# Nanobody design against a pentapeptide repeat protein

The target is a pentapeptide repeat-containing protein from Actinomycetota: MTTDVTGRRFAGEDWYARELVGERFVDCELVDVDLTEATITDCAFEGTRFRNVRLNAARLERTRLTGCTFEGSSFFDATLVGCKLTGSELVGCTLLPLTVEGGDWSYVSLRQADLRRLELTEVNLEEADLTEADLTGAAIHSCRMARAVLRGVVMRGASLVGSDLAGIQLAEVDLRGVTIDLAQAALVAESLGATVV

The starting nanobody (VHH), numbered sequentially along its chain: EVQLVESGGGLVQAGGSLRLSCAASGSITNSNRMRWYRQAPGKQRELVASIVGRGNTGYVDSVKGRFTISRDNAENTLYLQMNSLKPEDTAVYYCWDQNWSSGGKEYWGQGTQVTVSS

Here is the predicted structure of the unmutated complex.
């Protein structure tokens, strides 16, 4: 039986180390909620706003966070396994360190986010907005990144090996110090007007 | 089984520095997620700092800019450099380790006391 919560506001609540299983929150608002060390499994948060929410050391597994807004919230040392963040927006959030295993982050907005040394493998980042994000030293390997927005991104020391970069405006990205593979090098050359044979 | 042994605690005046070490009995690799926790008298244990992967680090707000977590995989040792110490940093500091490649078991150290006098 799925537990559904619709249109509710939770303010200042202490959910430290709480275990949430199979719960669904639709159009809810969490303000100043402490989810530090919480375990969130098979849950859904749809169209939900998180303002100043602490997910420090929380573990989220197979959880949907779709169309959500996170403002001033913390994912410090959180673990996200197989989570769906499609269409969510993260503003002023603490995102490091973060452990991520797979998942669908398509259409996520991470504008101006601090993502230094973040490690992502096999994550769907199609159409993600990373405008002005700091990816210094990040490893983004084997990710789907087609048509992601990288305007103004800082990537010195990053590695993109194995990731799908189709449709990204690569001529406008500073690739100095970035590790790429041969297929990606061809896309870079094409973005500069070359024909690759 | 992994054993964790903390050292480097002690009594220090406010504004001073201490460096904590945590020696692990097993191998530490980039598959280990490691943390420092602390517990002040009468309070719940709290997360202080974390290091994961190839050196992705983070800190709770109360210690940002003052504490630095690091590790040396070749020496199987985790460190916490604590600068500009304040009386509110007084606590027993615990090392914590979890290795995902070995089933995700969690290991705790016995703790080392840090006391900061005003």
């Amino acid at each position: 039986m799925t537990t559904d919560v619709t249109g509710r506001r939770f303010a200042g609540e202490d959910w430290y180390a709480r275990e949430l299983v199979g719960e669904r929150f639709v159009d809810c608002e969490l303000v100043d909620v402490d989810l530090t060390e919480a375990t969130i499994t098979d849950c859904a948060f749809e169209g939900t706003r998180f303002r100043n929410v602490r997910l420090n050391a929380a573990r989220l597994e197979r959880t949907r966070l779709t169309g959500c807004t996170f403002e001033g919230s913390s994912f410090f040392d959180a673990t996200l396994v197989g989570c769906k963040l499609t269409g969510s927006e993260l503003v002023g959030c603490t995102l490091l360190p973060l452990t991520v295993e797979g998942g669908d982050w398509s259409y996520v907005s991470l504008r101006q986010a601090d993502l230094r040394r973040l490690e992502l493998t096999e994550v769907n980042l199609e159409e993600a907005d990373l405008t002005e994000a700091d990816l210094t030293g990040a490893a983004i390997h084997s990710c789907r990144m087609a048509r992601a927005v990288l305007r103004g991104v800082v990537m010195r020391g990053a590695s993109l090996v194995g990731s799908d970069l189709a449709g990204i405006q690569l001529a406008e990205v500073d690739l100095r110090g970035v590790t790429i593979d041969l297929a990606q090098a061809a896309l870079v050359a094409e973005s500069l007007g070359a024909t690759v044979v | 089984e992994v054993q964790l042994v903390e050292s480097g605690g002690g009594l220090v005046q406010a504004g001073g520095s201490l460096r904590l070490s945590c020696a692990a009995s097993g191998s530490i690799t980039n598959s280990n997620r490691m943390r420092w926790y602390r517990q002040a008298p009468g309070k719940q244990r709290e997360l202080v700092a974390s290091i994961v992967g190839r050196g992705n680090t983070g800190y709770v707000d109360s210690v940002k800019g003052r504490f630095t977590i690091s590790r040396d995989n070749a020496e199987n040792t985790l460190y916490l450099q604590m600068n500009s110490l304040k009386p509110e940093d007084t606590a027993v500091y615990y090392c914590w380790d979890q290795n995902w490649s070995s089933g995700g078991k969690e290991y705790w150290g016995q703790g080392t006391q840090v006391t900061v006098s005003s």

All structures and outcomes here are predicted rather than measured, and real binding may differ.

1. With R35->V/S50->Y, predicted affinity falls below that of the starting design. The edits remove a positive charge from the binder's CDR1 and put a large aromatic ring in place of a small hydroxyl in CDR2. Neither design docks in a way we can trust, so there are no contacts to compare. We keep the starting sequence.

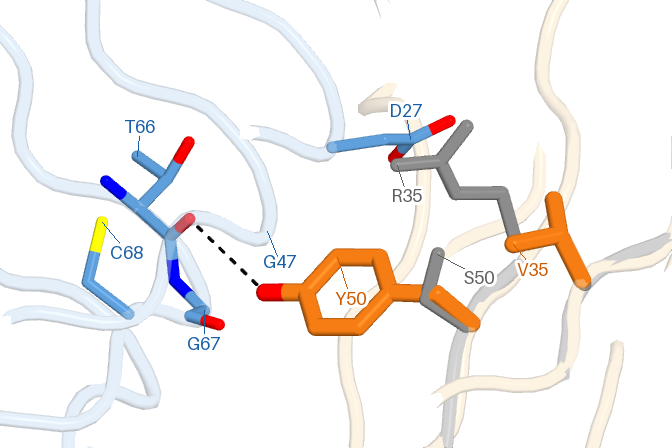
R35->V/S50->Y near target T66, G67 and C68, with the old binder laid onto the new pose; in the close-ups, old side chains are gray, new ones orange and target residues blue. Only one of the repeated predictions is pictured each time, with dashes for its possible hydrogen bonds; the text counts only contacts that most of the models share.

2. If Y59->W goes ahead, the starting design is expected to remain the better binder. This CDR2 position stays aromatic but becomes bulkier. The nanobody still has no settled place on the target, which leaves the loss unexplained, and Y59 stays.

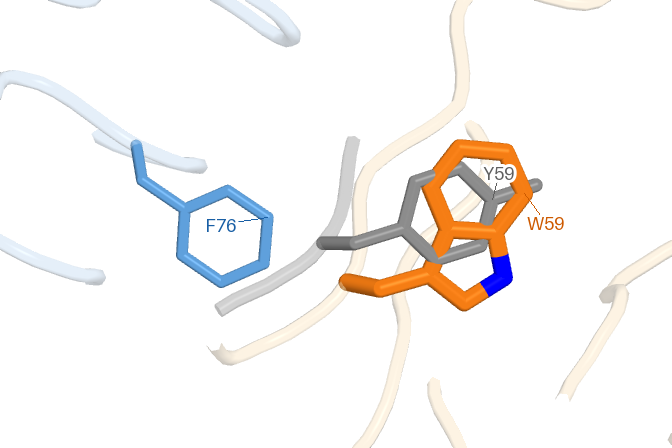
Y59->W, shown with target F76.

3. When R54->D is modeled, the complex is destabilized. The edit reverses a charge in CDR2 and shortens the side chain considerably. With the docking uncertain on both sides of the comparison, I can't tie the result to a particular target residue. The edit is dropped.

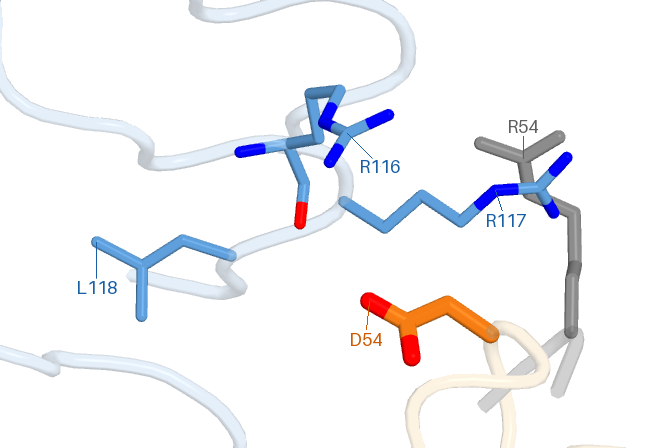
R54->D near target R116, R117 and L118, with the old binder laid onto the new pose.

4. R35->Y lowers the predicted affinity. Both substitutions tried so far at this CDR1 position remove the charge, and both fare worse, this time with no second edit to share the blame. That hints that the arginine is useful, although no reliable pose shows how. R35 stays.

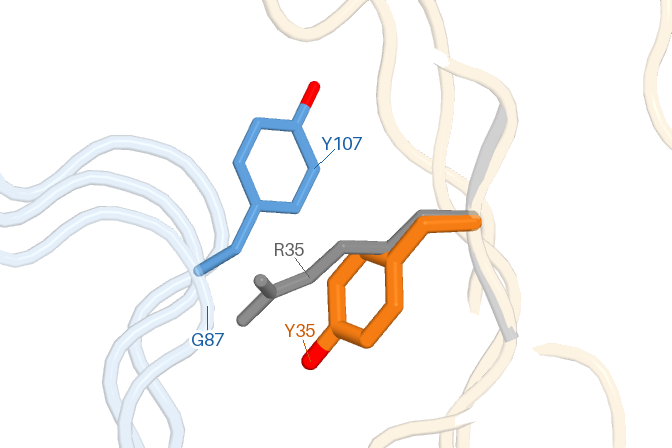
R35->Y near target G87 and Y107, with the old binder laid onto the new pose.

5. With G58->Q in place, the design is predicted to bind less well than the starting one. Glutamine adds a polar side chain to CDR2 and restricts the backbone more than glycine does. Either could matter, but the placement is too uncertain to say, and we keep the glycine.

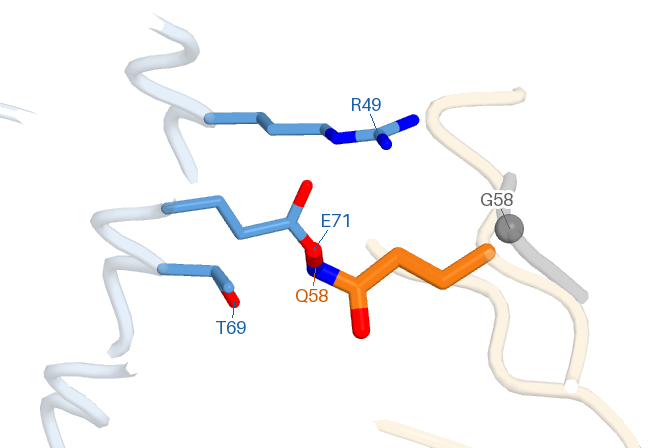
G58->Q near target R49, T69 and E71, with the old binder laid onto the new pose.

6. Modeling R33->F/G53->N gives a less stable complex. CDR1 trades a charge for a hydrophobic ring, while CDR2 loses a flexible glycine. No dependable interface emerges, and the effects of the two edits can't be separated. Neither is kept.

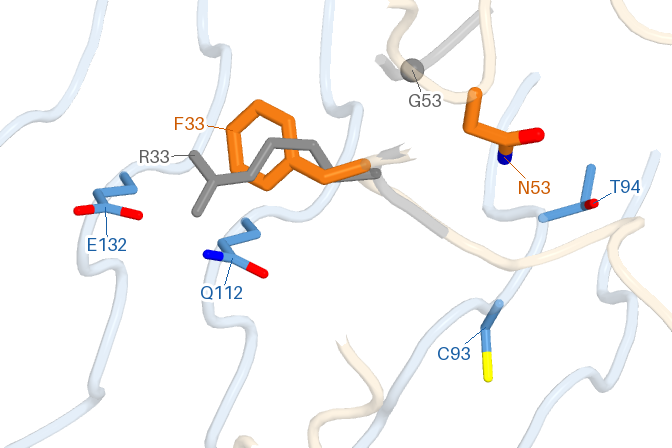
R33->F/G53->N near target C93, T94, Q112 and E132, with the old binder laid onto the new pose.

7. For R33->E/G55->Y, predicted affinity is compromised. This pair reverses the CDR1 charge and replaces another CDR2 glycine with a large ring. The binder's position remains unresolved, so contacts offer no explanation, and the starting sequence is still the best design so far.

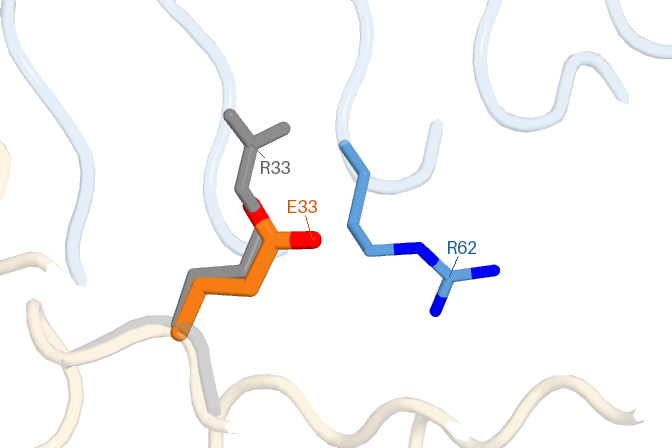
The R33->E edit near target R62, with the old binder laid onto the new pose.

8. If we make R54->L, the starting design is again the better predicted binder. Leucine removes the CDR2 charge and offers a hydrophobic surface, but it yields no credible docking either. In this background, neither an acidic nor an aliphatic replacement has helped, so R54 stays.

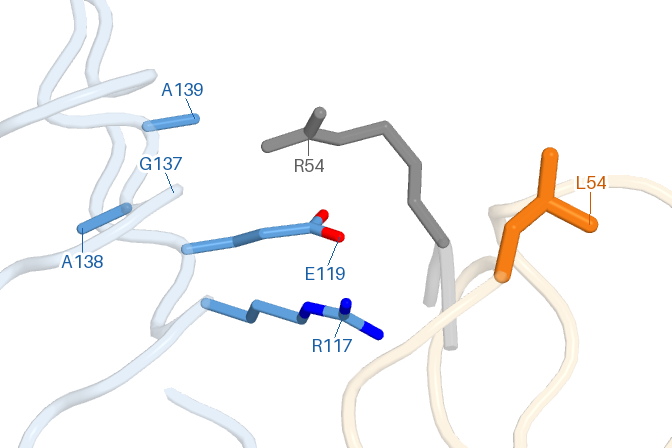
R54->L, shown with target R117, E119, G137 and A139.

9. When N56->S/T57->K is modeled, the complex is stabilized, and the nanobody takes up a well-defined position for the first time. In CDR2, S56 rests against target R117, while K57 just grazes target L96 and P97, all three in loops. The smaller residue at 56 may let CDR2 sit closer to the surface, though the edits arrive together and neither can take the credit alone. Both are carried forward.

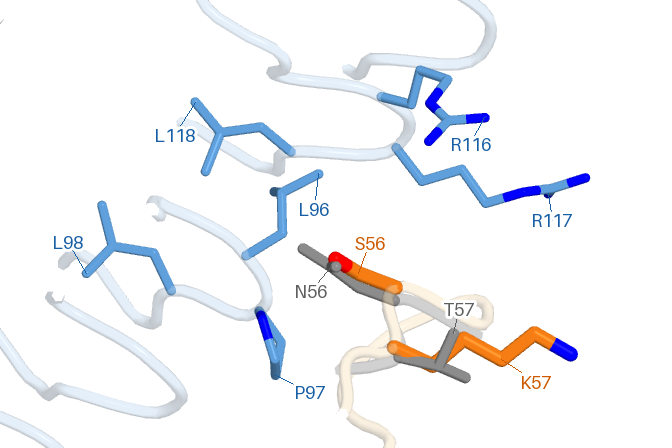
N56->S/T57->K, shown with target L96, P97, R116 and R117.

10. R54->I improves the predicted affinity over the best design so far. The binder's arginine makes a salt bridge and a backbone hydrogen bond with E119, on a target strand, and a hydrogen bond to the backbone of target G137. Isoleucine gives up the salt bridge and the G137 bond, but packs against E119 and has backbone hydrogen bonds with both E119 and target R117. My inference is that close packing and main-chain bonding are worth more here than an exposed charge pair. Leucine fared worse in step 8, so hydrophobicity alone is not a sufficient rule: isoleucine's beta branch may matter, or the site may pay off only once CDR2 is seated. I54 is kept.

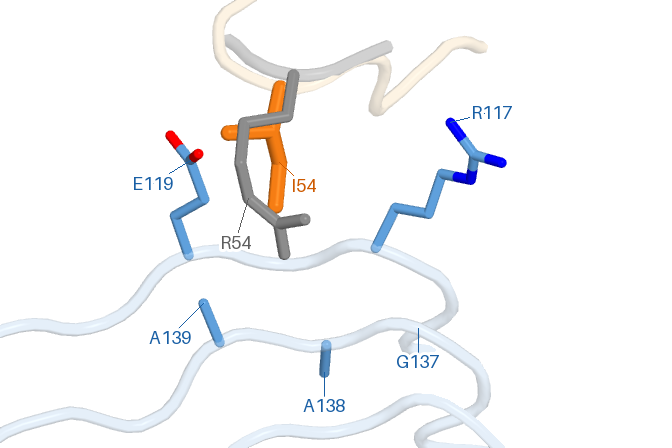
R54->I, shown with target R117, E119, G137 and A139.

11. If G53->E/S56->T goes ahead, the best design so far is predicted to be by far the better binder. Before the edits, the binder's G53 lightly touches target E119, and S56 lies against target P97 and R117. Afterward, the defined pose is gone. A glutamate at 53 could be repelled by E119, and threonine's extra methyl could crowd the space around 56, but this pair doesn't tell us which is responsible. We discard both.

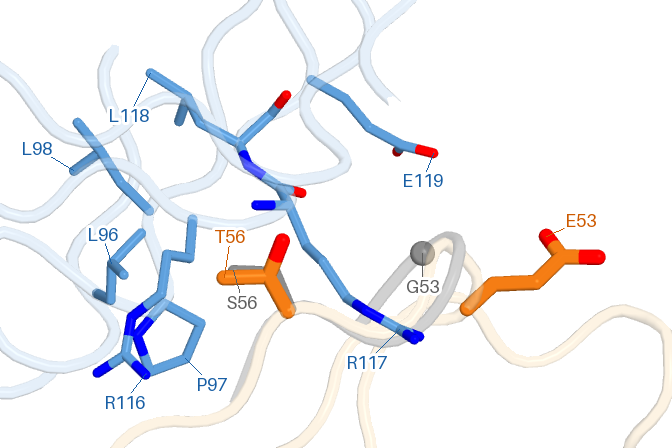
G53->E/S56->T near target P97, R117 and E119, with the variant laid onto the earlier design's pose.

12. Modeling G55->D strongly destabilizes the complex. The binder's G55 only brushes target R117, and one might expect an aspartate to pair with that arginine, yet the nanobody no longer docks reliably. The CDR2 turn probably needs glycine's backbone freedom, or has no room for a side chain. That would also fit the loss with tyrosine in step 7, although that step had a second edit. G55 stays.

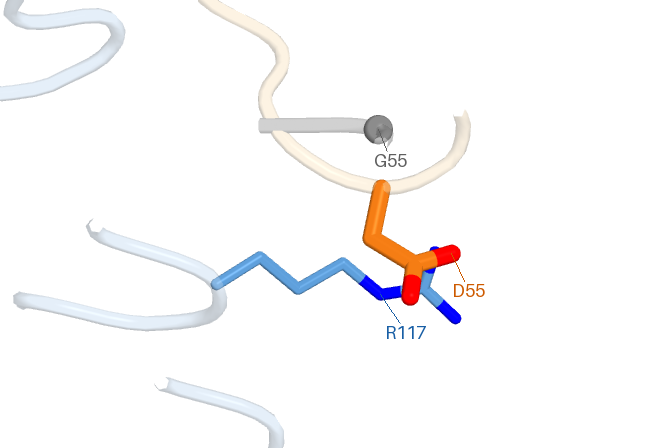
G55->D near target R117, with the variant laid onto the earlier design's pose.

13. With R35->H, predicted affinity drops sharply. The binder's R35 forms a salt bridge with D77 in a target loop, and with histidine in its place no convincing pose remains. Histidine is shorter and mostly neutral, so it likely lacks both the reach and the charge for this pairing. The losses with valine and tyrosine are consistent with a need for arginine, though they came before any defined interface. We retain R35.

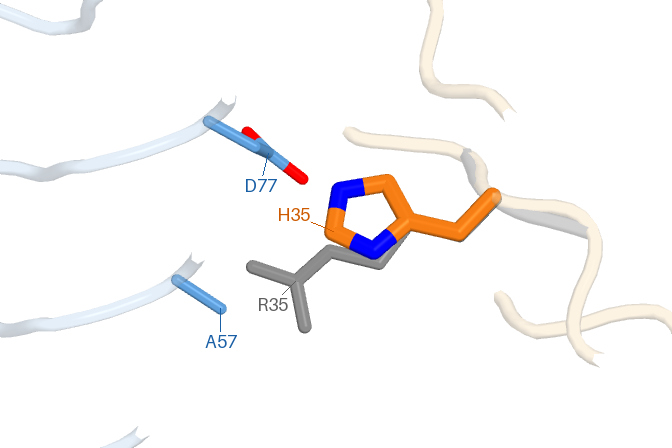
R35->H near target A57 and D77, with the variant laid onto the earlier design's pose.

14. With W100->L, the best design so far is outperformed as a predicted binder. The tryptophan in CDR3 packs against T99 on a target strand, whereas the leucine makes no consistent contact with the target. The contacts don't explain the gain. Perhaps the smaller side chain lets neighboring residues settle better, but that is only a guess. L100 is carried forward.

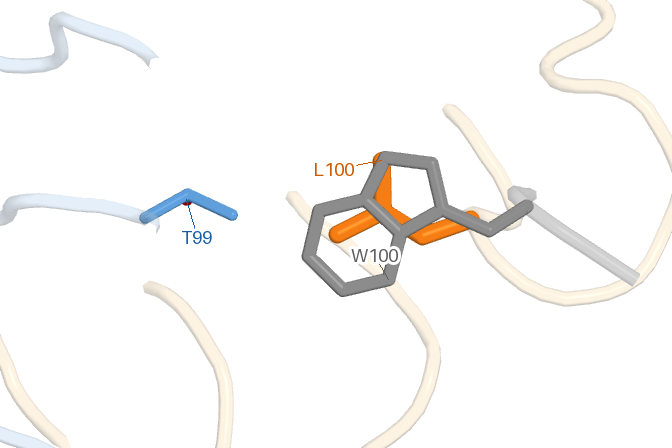
W100->L, shown with target T99.

15. When K57->I is modeled, the complex becomes less stable. Lysine and isoleucine both make only glancing contact with target L96 and P97, so the contacts give no reason for the difference. Putting an aliphatic residue beside these hydrophobic ones evidently doesn't guarantee tighter packing. K57 stays.

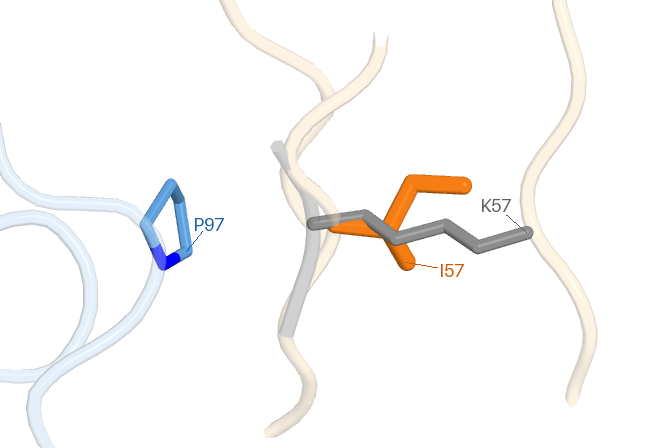
K57->I, shown with target P97.

16. R33->H/K57->F raises the predicted affinity. In CDR1, R33 makes a salt bridge with target D77 and hydrogen bonds to target T79 and T99. H33 gives those up and concentrates on D77, hydrogen bonding to it and packing against it. Since the binder's R35 already supplies a counter-charge, a compact polar ring may suit this spot better than a second arginine. Phenylalanine and glutamate, tried at 33 in earlier unsuccessful pairs, would not normally donate such a bond. In CDR2, F57 skims target L96 and P97 much as lysine does. The contacts change more at 33, but neither edit is tested alone, so the gain belongs to the pair, and both are kept.

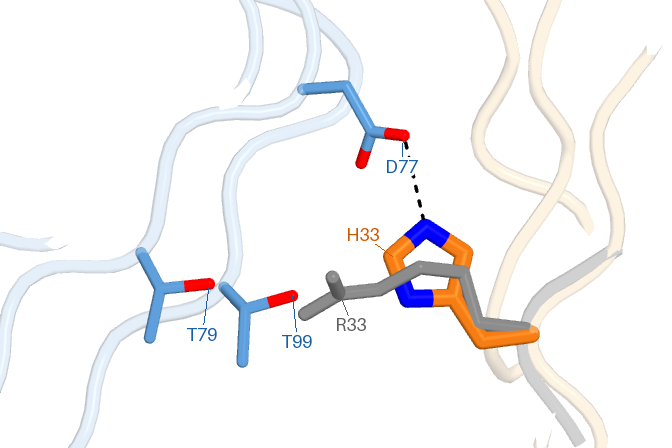
The R33->H edit, shown with target D77, T79 and T99.

17. If we make S56->W, the best design so far is expected to bind much better than the variant. The binder's serine sits against target R117. Tryptophan could in principle stack on that arginine, but instead the docking becomes unreliable. I read this as a tight space, which fits the other results at 56: the design improves in the step that shrinks asparagine to serine, and suffers in the step that enlarges serine to threonine. S56 stays.

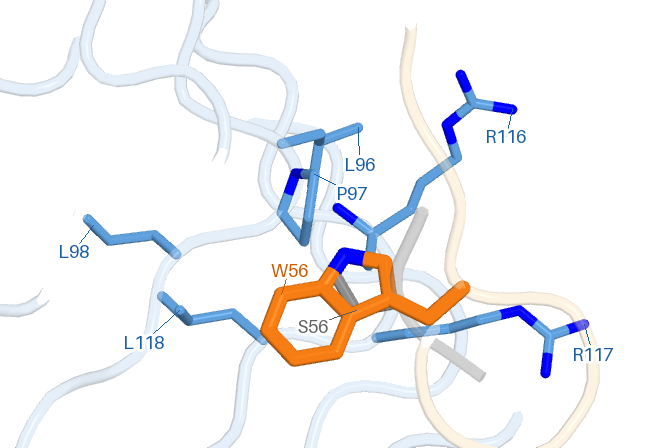
S56->W, shown with target L96, P97, R116 and R117.

18. Modeling R35->P/Y59->H greatly destabilizes the complex. Beforehand, the binder's R35 has its salt bridge with target D77, and Y59 makes slight contact with target F76. The variant has no trustworthy pose. Proline removes the charge and may distort the strand leaving CDR1, and step 13 shows that replacing R35 can cause a loss this large by itself. A contribution from H59 can't be excluded, and neither edit is kept.

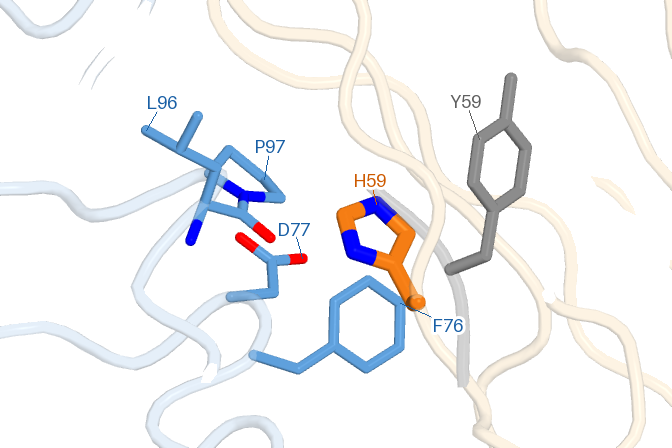
The Y59->H edit near target F76, D77, L96 and P97, with the variant laid onto the earlier design's pose.

The best design overall is the one from step 16, carrying R33->H/R54->I/N56->S/T57->F/W100->L. It is predicted to bind far better than the starting nanobody, with a confidently modeled interface.

Its sequence is: EVQLVESGGGLVQAGGSLRLSCAASGSITNSNHMRWYRQAPGKQRELVASIVGIGSFGYVDSVKGRFTISRDNAENTLYLQMNSLKPEDTAVYYCWDQNLSSGGKEYWGQGTQVTVSS

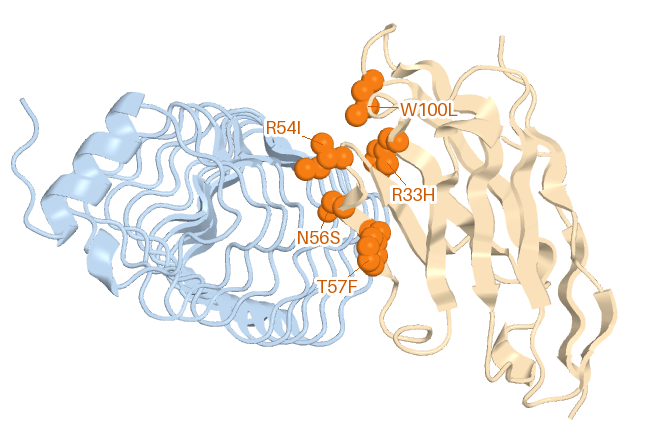
The whole final complex, with the target in pale blue, the binder in pale orange and the side chains that differ from the start as orange spheres.

The predictions favor a binder that grips two parts of this target. The first is the loop bearing target F76 and D77. The acidic D77 takes a salt bridge from the binder's R35 and hydrogen bonds from H33 and S50, so it appears to want one long, positive side chain supported by compact polar ones. Every variant that replaces R35 fares worse. The binder's L47, S50 and V60 cover F76, and S50 and V52 pack against the nearby target P97. At the edges, framework Q44 rests on target Y16, and framework K64 hydrogen bonds to target T94. These supporting contacts are seen in the model but not individually tested.

The second part is target R117 and E119, which CDR2 meets through close packing and backbone hydrogen bonds. Here the predictions favor isoleucine at binder position 54, a small serine at 56 and glycine at 55, and they give no reason to replace G53. They argue against bulk at 56 and against acidic residues in this turn, even beside a target arginine. Phenylalanine at 57 and leucine at 100 belong to the best design but make little or no contact, so they offer no clear rule. The modeled interface can spare the salt bridges from binder positions 33 and 54, but it appears to need the one from R35 to target D77.